The starting design was a nanobody directed at a nuclear transport factor 2 family protein from Comamonadaceae. It met the target with all three CDR loops, most extensively CDR2. All structures and binding changes here came from computation, and none was observed in an experiment.

Target sequence: MIAIDPGAADAVSAAAERLRLAMISPDATLDLLLSDALSYGHSDGKVEGKTDLVTHLLSGRYQFVTIDISDQSVALNDGVAVVRHTLEADTNDAGQPGHVKLKVLGIWQQEGEHWKMLARQAVRLPAP

Starting nanobody: QVQLVESGGGLVQPRGSLRLSCAASGFTFKDYLMSWYRQAPGKEREMVSTISGTLKLTNYSDSVKGRFTISRDNAKNTVYLHMNSLKPEDTAVYYCNAEDLTPNPWGQGTQVTVSS

Predicted starting complex, target first:
């Protein structure tokens, strides 16, 4: 079987990059990039669905000023991609400045012509 | 094959109203952000409004905010533009489009003319 598609890894990486930008400047592309079945786990253990996450991003309850991604890996398995990376961000949640450094697991699923984030979990890394 | 068919344009008096429709086929409509664009003679095509797939998140250009309303009916594969308080500067050919669709053809558009 030749089921590995190098173009798919590039497509997932491009979708993840679009999501990074949409987390910094929230807009309607969030609807495209997130599965309707999204399970979004925050570093404190809270889990949200797509509607709540998007609402909080649009309102500024969650606000990312910068997001820097490092050490990203993409592992494909048919229509599912496992994306891991380190995320470091300056935040301004509800107007309160902060800083986070996280290890993130993202599960992306191909839904028709689009790769969408189906699940995400983050854990905090110690501050330097 | 992707098709986008705009309709509902016409000649209207200033401060009048019009509803545009765009029938879409050949792709999974609910998965795409849909946009209205317009092009006046001698000008570049400009974005007017957008609406996202299932959450129906909307955005408007500054020139139409508060006067135009975009909506969609995913069961009918149709996007609408309700235009109120029309001005002569709204005169243009109006097009709908699905963002990020490949290939991304344009339809014939529908002419809106606001009389002076």
């Amino acid at each position: 079987m030749i089921a590995i598609d190098p173009g798919a890894a590039d497509a997932v990486s491009a979708a993840a990059e679009r999501l990074r930008l949409a987390m910094i400047s929230p807009d309607a592309t969030l609807d495209l990039l997130l599965s309707d079945a999204l399970s979004y786990g925050h570093s404190d253990g809270k889990v949200e669905g797509k509607t709540d996450l998007v609402t909080h991003l649009l309102s500024g309850r969650y606000q990312f000023v910068t997001i820097d991604i490092s050490d990203q890996s993409v592992a494909l398995n048919d229509g599912v991609a496992v994306v891991r990376h380190t995320l470091e961000a300056d935040t301004n949640d509800a107007g309160q400045p902060g800083h986070v450094k996280l290890k993130v697991l993202g599960i992306w699923q191909q839904e028709g012509e689009h790769w969408k984030m189906l699940a995400r979990q983050a854990v905090r890394l110690p501050a330097p | 094959q992707v098709q986008l068919v705009e309709s509902g344009g016409g000649l209207v008096q200033p401060r009048g109203s019009l509803r545009l429709s765009c029938a879409a086929s050949g792709f999974t409509f609910k998965d795409y952000l849909m946009s209205w664009y317009r092009q006046a003679p001698g000008k570049e095509r400009e974005m007017v409004s957008t609406i996202s797939g299932t959450l129906k998140l909307t955005n408007y250009s500054d020139s139409v905010k508060g006067r135009f309303t975009i909506s969609r009916d995913n069961a009918k594969n149709t996007v609408y533009l309700h235009m109120n308080s029309l001005k002569p500067e709204d005169t243009a050919v109006y097009y709908c489009n699905a963002e990020d669709l490949t290939p991304n053809p344009w339809g014939q558009g529908t002419q809106v003319t606001v009389s002076s």

Residues are numbered sequentially along each chain, not by an antibody scheme. In CDR2, Ser52, Gly53, Thr54 and Leu55 all hydrogen-bonded to the target's helical Asp31, while Leu55 and Leu57 packed against nearby helical residues. In CDR1, the binder's own Asp31 formed a salt bridge with target Lys116, Tyr32 hydrogen-bonded to Glu113 and His114, and Leu33 rested on Ala28. In CDR3, Asp100 paired with target Arg18. Each round mutated the running best and was compared with it.

In round 1, S52R with L101F was predicted to weaken binding. Ser52 had hydrogen-bonded to target Asp31, whereas Leu101 only grazed Glu113. The variant could not be placed reliably, so its new contacts were unknown. Arginine may have been too long despite its complementary charge, but the two mutations were not separated.

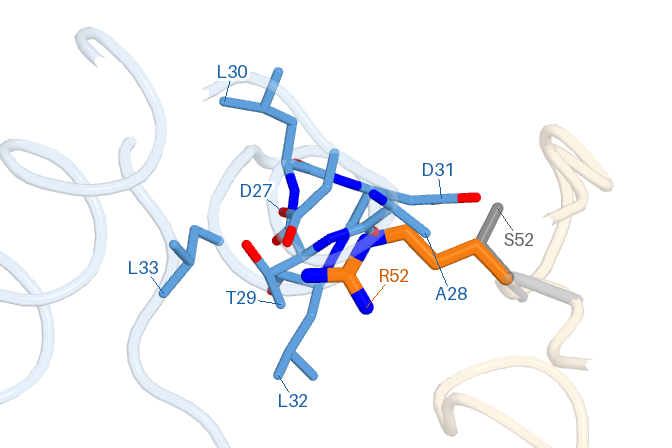
S52R overlaid on the earlier pose near target Ala28 and Asp31, with the old side chain gray, the new one orange and target residues blue. Only one of the repeated predictions is pictured each time, with dashes for its possible hydrogen bonds; the discussion ignores those that don't recur across predictions.

Round 2 tried L55N, which was predicted to be deleterious. Leu55 had packed against target Asp31, Lys50 and Val54, and no dependable pose emerged without it. Asparagine could still offer the backbone hydrogen bond to Asp31, so the likelier loss was nonpolar packing.

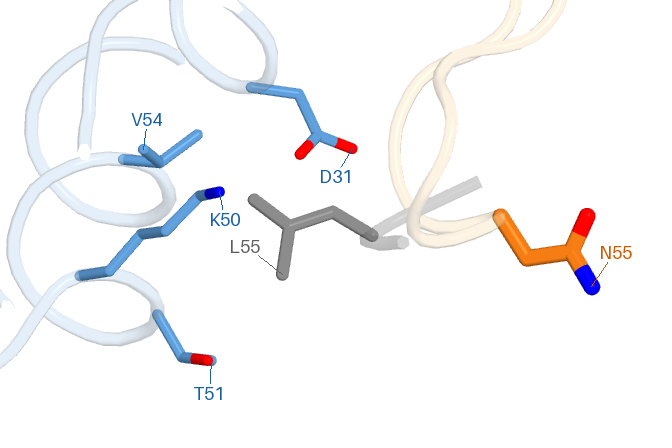
L55N overlaid near target Asp31, Lys50, Thr51 and Val54.

The D31E and S52L variant of round 3 was expected to be a weaker binder. Its placement was uncertain. Glutamate kept the charge that paired with target Lys116 but lengthened its reach, while leucine removed the hydroxyl facing target Asp31. Either could have been responsible.

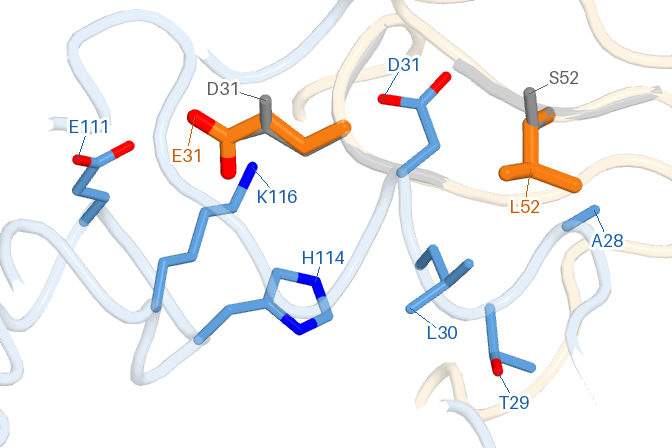
S52L and D31E overlaid near target Asp31, His114 and Lys116.

In round 4, D31A and G53Y made the nanobody less likely to bind, by the model. Alanine could not form the salt bridge to target Lys116, and tyrosine added a ring where glycine's backbone had bonded to target Asp31. Lost charge and crowding were both plausible causes, though no trustworthy pose was available.

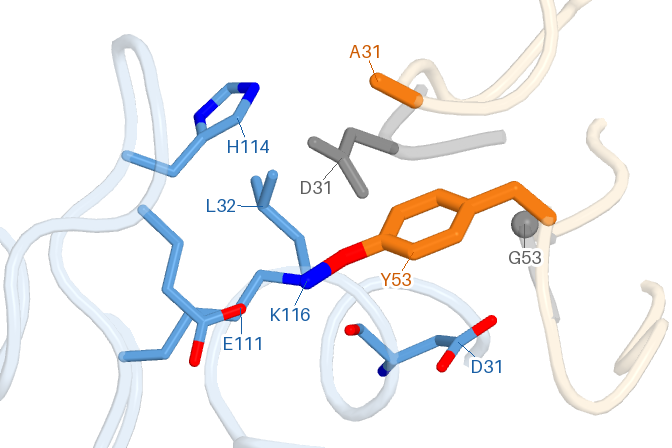
G53Y and D31A with target Asp31, Leu32 and Lys116.

Round 5 brought D100Y, predicted to strengthen binding. The salt bridge to target Arg18 gave way to tyrosine packing on Arg18 and Leu32, and Thr54 gained packing against target Asp36. An exposed salt bridge often yields little because water competes for both charges, so covering these two side chains with a ring was probably worth more. This variant became the running best.

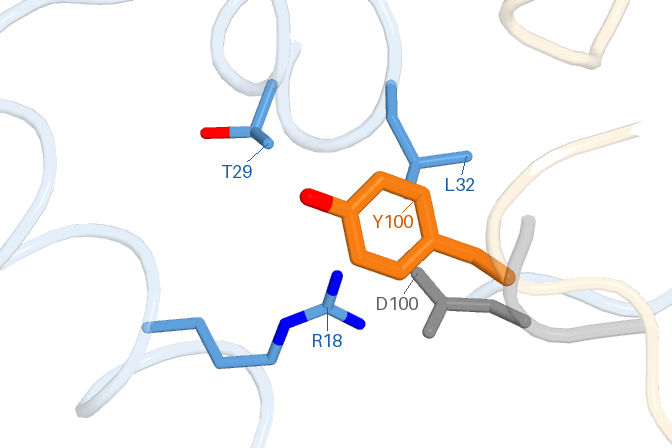
D100Y with target Arg18, Thr29 and Leu32.

L33F, in round 6, was predicted to be very harmful. The binder's Leu33 by then only brushed target Ala28, and the phenylalanine variant had no reliable pose. So light a contact did not explain the loss, though the ring may simply not have fitted.

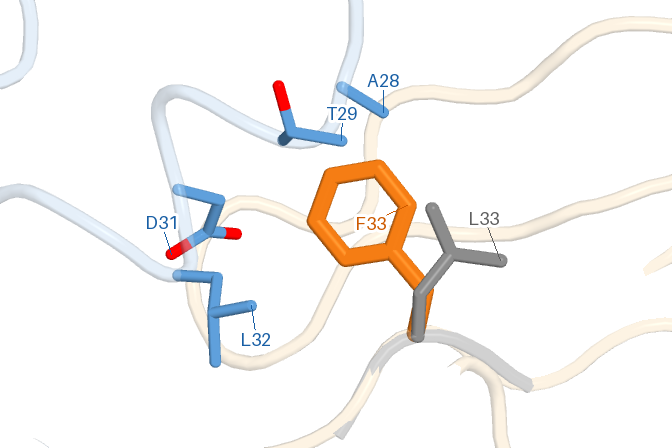
L33F overlaid near target Ala28, Thr29 and Leu32.

For round 7, the mutation was T54I, and it was predicted to weaken binding. Thr54 had hydrogen-bonded to target Asp31 and Asp36. Isoleucine is similarly branched but has no hydroxyl, which suggested that these carboxylates needed a polar partner. The variant's own contacts remained unresolved.

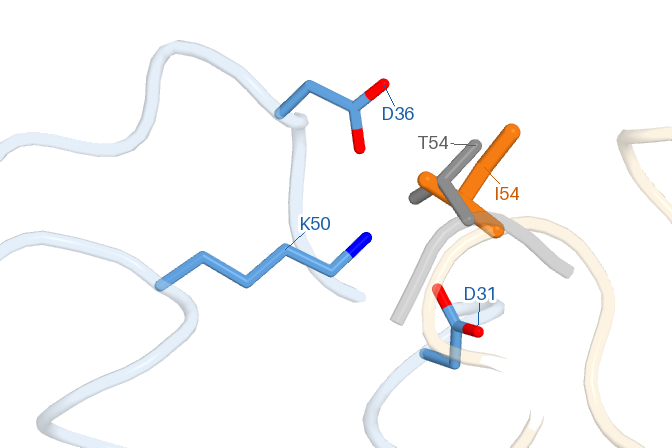
T54I with target Asp31, Asp36 and Lys50.

Round 8 combined L55N with L101N, giving what was expected to be a much weaker binder, with no credible pose. Leu55's packing had by then extended to target Thr51, while Leu101 remained marginal. The result agreed with round 2, but the share due to L101N was unknown.

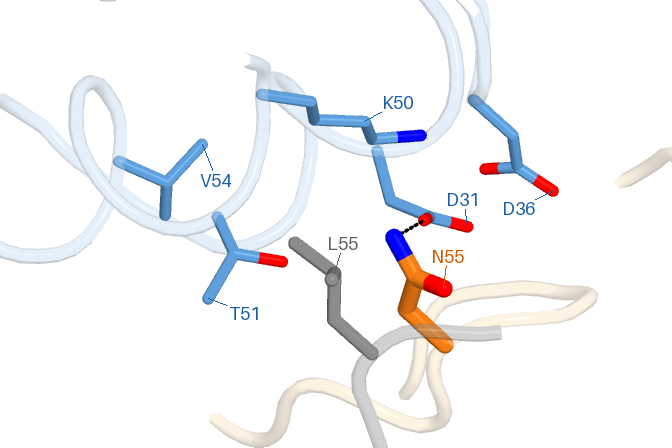
L55N with target Asp31, Lys50, Thr51 and Val54.

L33Q and Y100Q, paired in round 9, were predicted to be strongly deleterious. Flexible amides replaced both the leucine beside target Ala28 and the ring on Arg18 and Leu32. The pose was uncertain, and lost nonpolar packing at either site could have contributed.

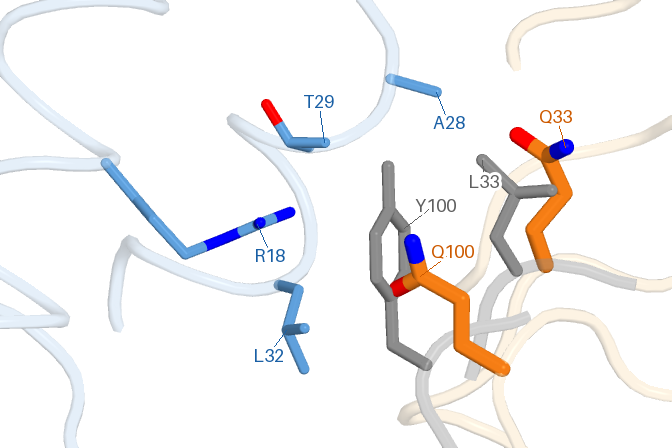
Y100Q and L33Q with target Arg18, Ala28 and Leu32.

In round 10, M34L with L101D was predicted to be beneficial. Position 34 made no lasting target contact before or after, and position 101 traded a faint touch on target Glu113 for one on Arg18. In CDR1, Thr28 gained a hydrogen bond to Glu113 as Tyr32 lost one. Like charges also drew close: binder Lys30 to target Lys116, and binder Asp31 to Glu113. Asp101 may have complemented Arg18, but these mixed changes gave no clear explanation. Both mutations were carried forward.

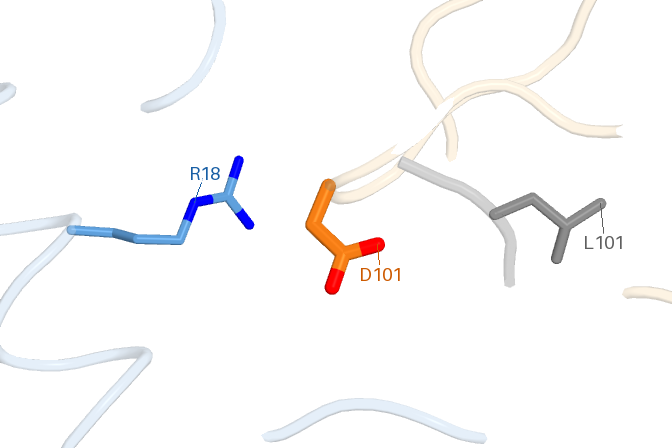
L101D near target Arg18, with the old binder overlaid on the new pose.

Round 11 tested Y32L with Y100H, a pair predicted to weaken binding greatly. Tyr32 had packed on and hydrogen-bonded to target His114, whereas leucine held no stable contact. His100 bonded to Glu113, giving up tyrosine's contacts with Arg18, Leu32 and His114. The binder's Asp31 also lost its salt bridge to Lys116. Relief of the like-charge approaches and new packing on target Ala28 and Thr29 apparently did not compensate.

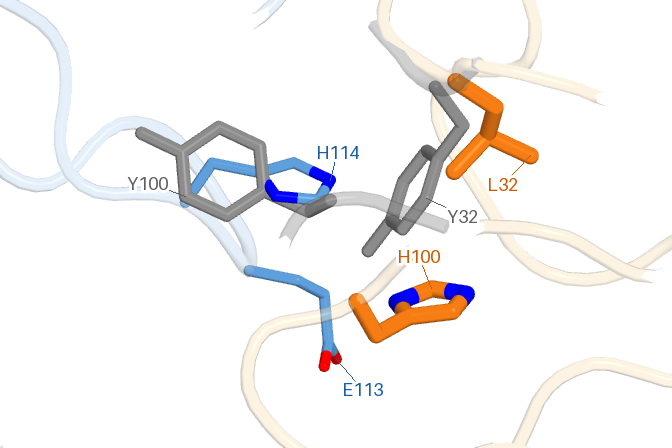
Y100H and Y32L near target Glu113 and His114, with the old binder overlaid on the new pose.

With T28S and E99S in round 12, the design was expected to be a stronger binder. Ser28 only skimmed target Glu113, losing threonine's hydrogen bonds, and position 99 stayed barely in reach of Leu32. Elsewhere, the binder's Asp31 gained a backbone hydrogen bond to His114 and packing on Lys116, and Thr54 bonded to Lys50. The benefit may therefore have come indirectly, from better seating of the loops. Neither mutation could be credited alone, and both joined the running best.

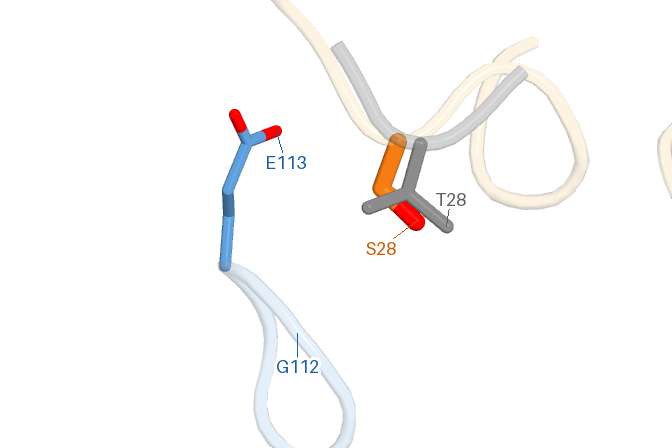
T28S with target Gly112 and Glu113.

Round 13's L57V and Y100T left the nanobody far less likely to bind, by the model. Leu57 had packed on target Ala28 and Leu58, and Tyr100 on Arg18, Leu32 and His114. The shorter replacements may have fallen short of those surfaces, although no firm pose confirmed this.

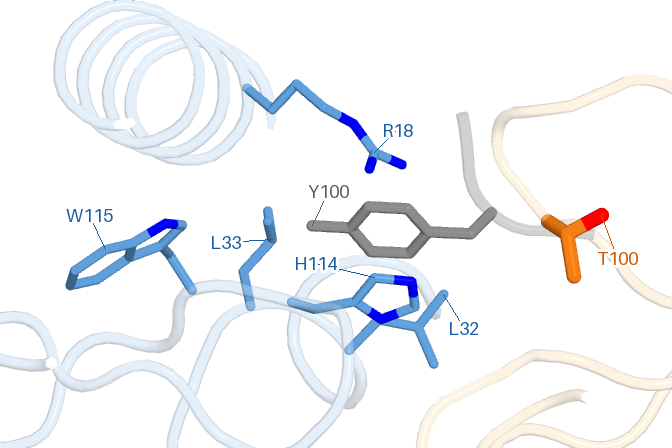
Y100T overlaid near target Arg18, Leu32 and His114.

In round 14, S28D and D31Q were predicted to be highly deleterious, and the variant's position was unresolved. Aspartate put a negative charge where Ser28 had bordered target Glu113, while glutamine removed the charge paired with Lys116. Both changes plausibly worsened the electrostatics.

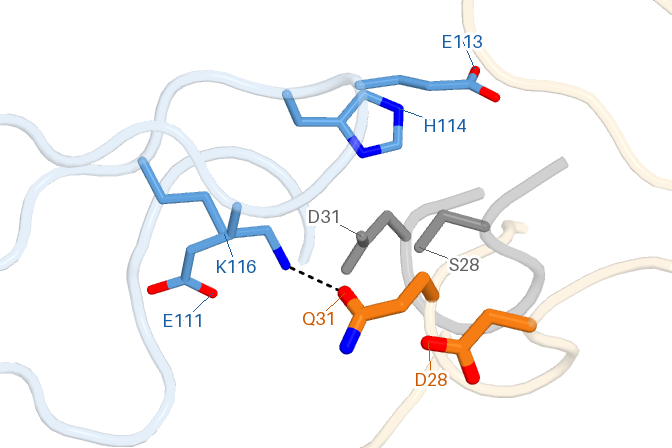
D31Q and S28D with target Glu113, His114 and Lys116.

L55V and Y100R followed in round 15 and were predicted to weaken binding sharply. Valine shortened the side chain packed on target Lys50, Thr51 and Val54, and arginine replaced the ring beside Arg18 with a like charge. Without a dependable pose, poorer packing and repulsion remained conjectures.

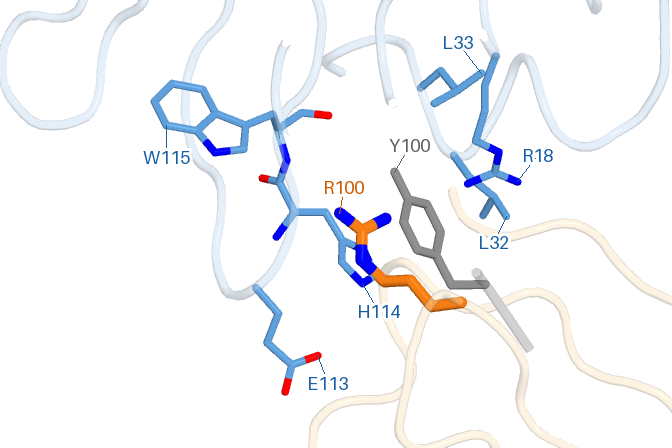
Y100R overlaid near target Arg18, Leu32 and His114.

Round 16 joined L33Y to G53D, a combination predicted to be very harmful. Tyrosine enlarged a residue lightly touching target Ala28 and Leu32, echoing L33F. Aspartate added a potentially repulsive charge where Gly53 had bonded to target Asp31. The model could not settle on a pose.

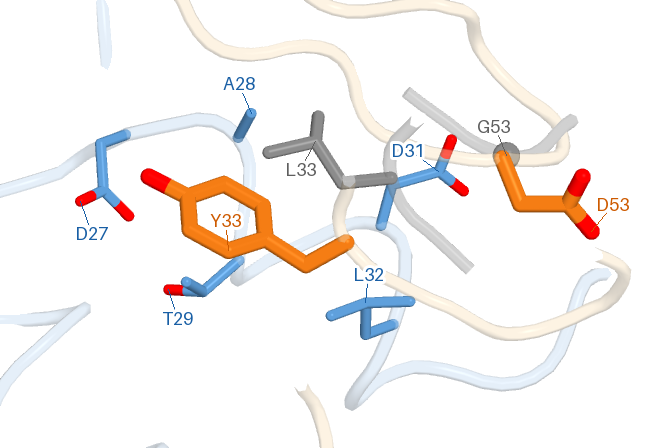
L33Y and G53D overlaid near target Ala28, Asp31 and Leu32.

The K30H and D31T variant of round 17 was expected to be a far weaker binder and lacked a convincing placement. Histidine might have eased Lys30's repulsion from target Lys116, but threonine could not preserve the salt bridge to that same lysine. Any benefit of K30H could have been masked.

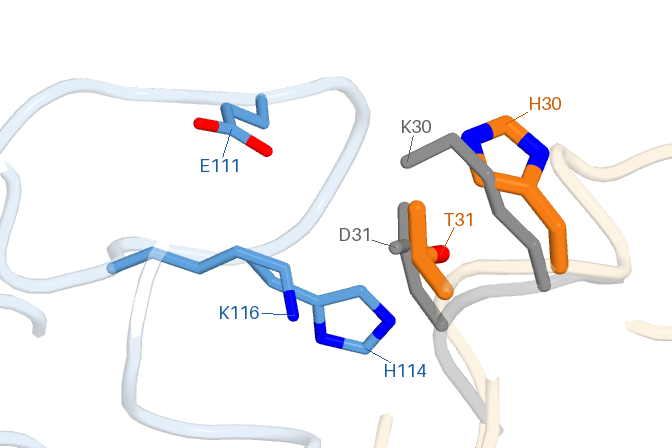
D31T and K30H overlaid near target Glu111, His114 and Lys116.

The best design overall came from round 12 and carried T28S, M34L, E99S, D100Y and L101D. It was predicted to bind far more strongly than the start, with a confidently modelled interface.

Final nanobody: QVQLVESGGGLVQPRGSLRLSCAASGFSFKDYLLSWYRQAPGKEREMVSTISGTLKLTNYSDSVKGRFTISRDNAKNTVYLHMNSLKPEDTAVYYCNASYDTPNPWGQGTQVTVSS

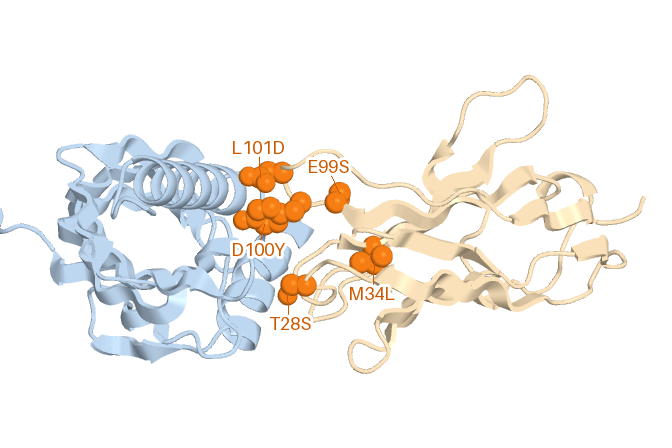
The final complex, with the target pale blue, the binder pale orange and side chains that differ from the start as orange spheres.

For this target, the predictions favored a CDR2 that surrounded target Asp31 with hydrogen bonds, using small residues at 52 and 53 and a hydroxyl at 54 that also reached Asp36 and Lys50. They favored leucines at 55 and 57 against the helices, aspartate at binder position 31 facing Lys116, and tyrosine at 32 on His114. The clearest single gain was tyrosine at 100, which came to cover Arg18, Leu32 and His114.

Single mutations argued against a phenylalanine ring at 33, losing the hydroxyl at 54 and making 55 polar. Evidence for keeping binder residues 31, 32, 52, 53 and 57 came only from paired mutations and was less certain, as was the case against bringing like charges near target Arg18, Asp31 and Glu113.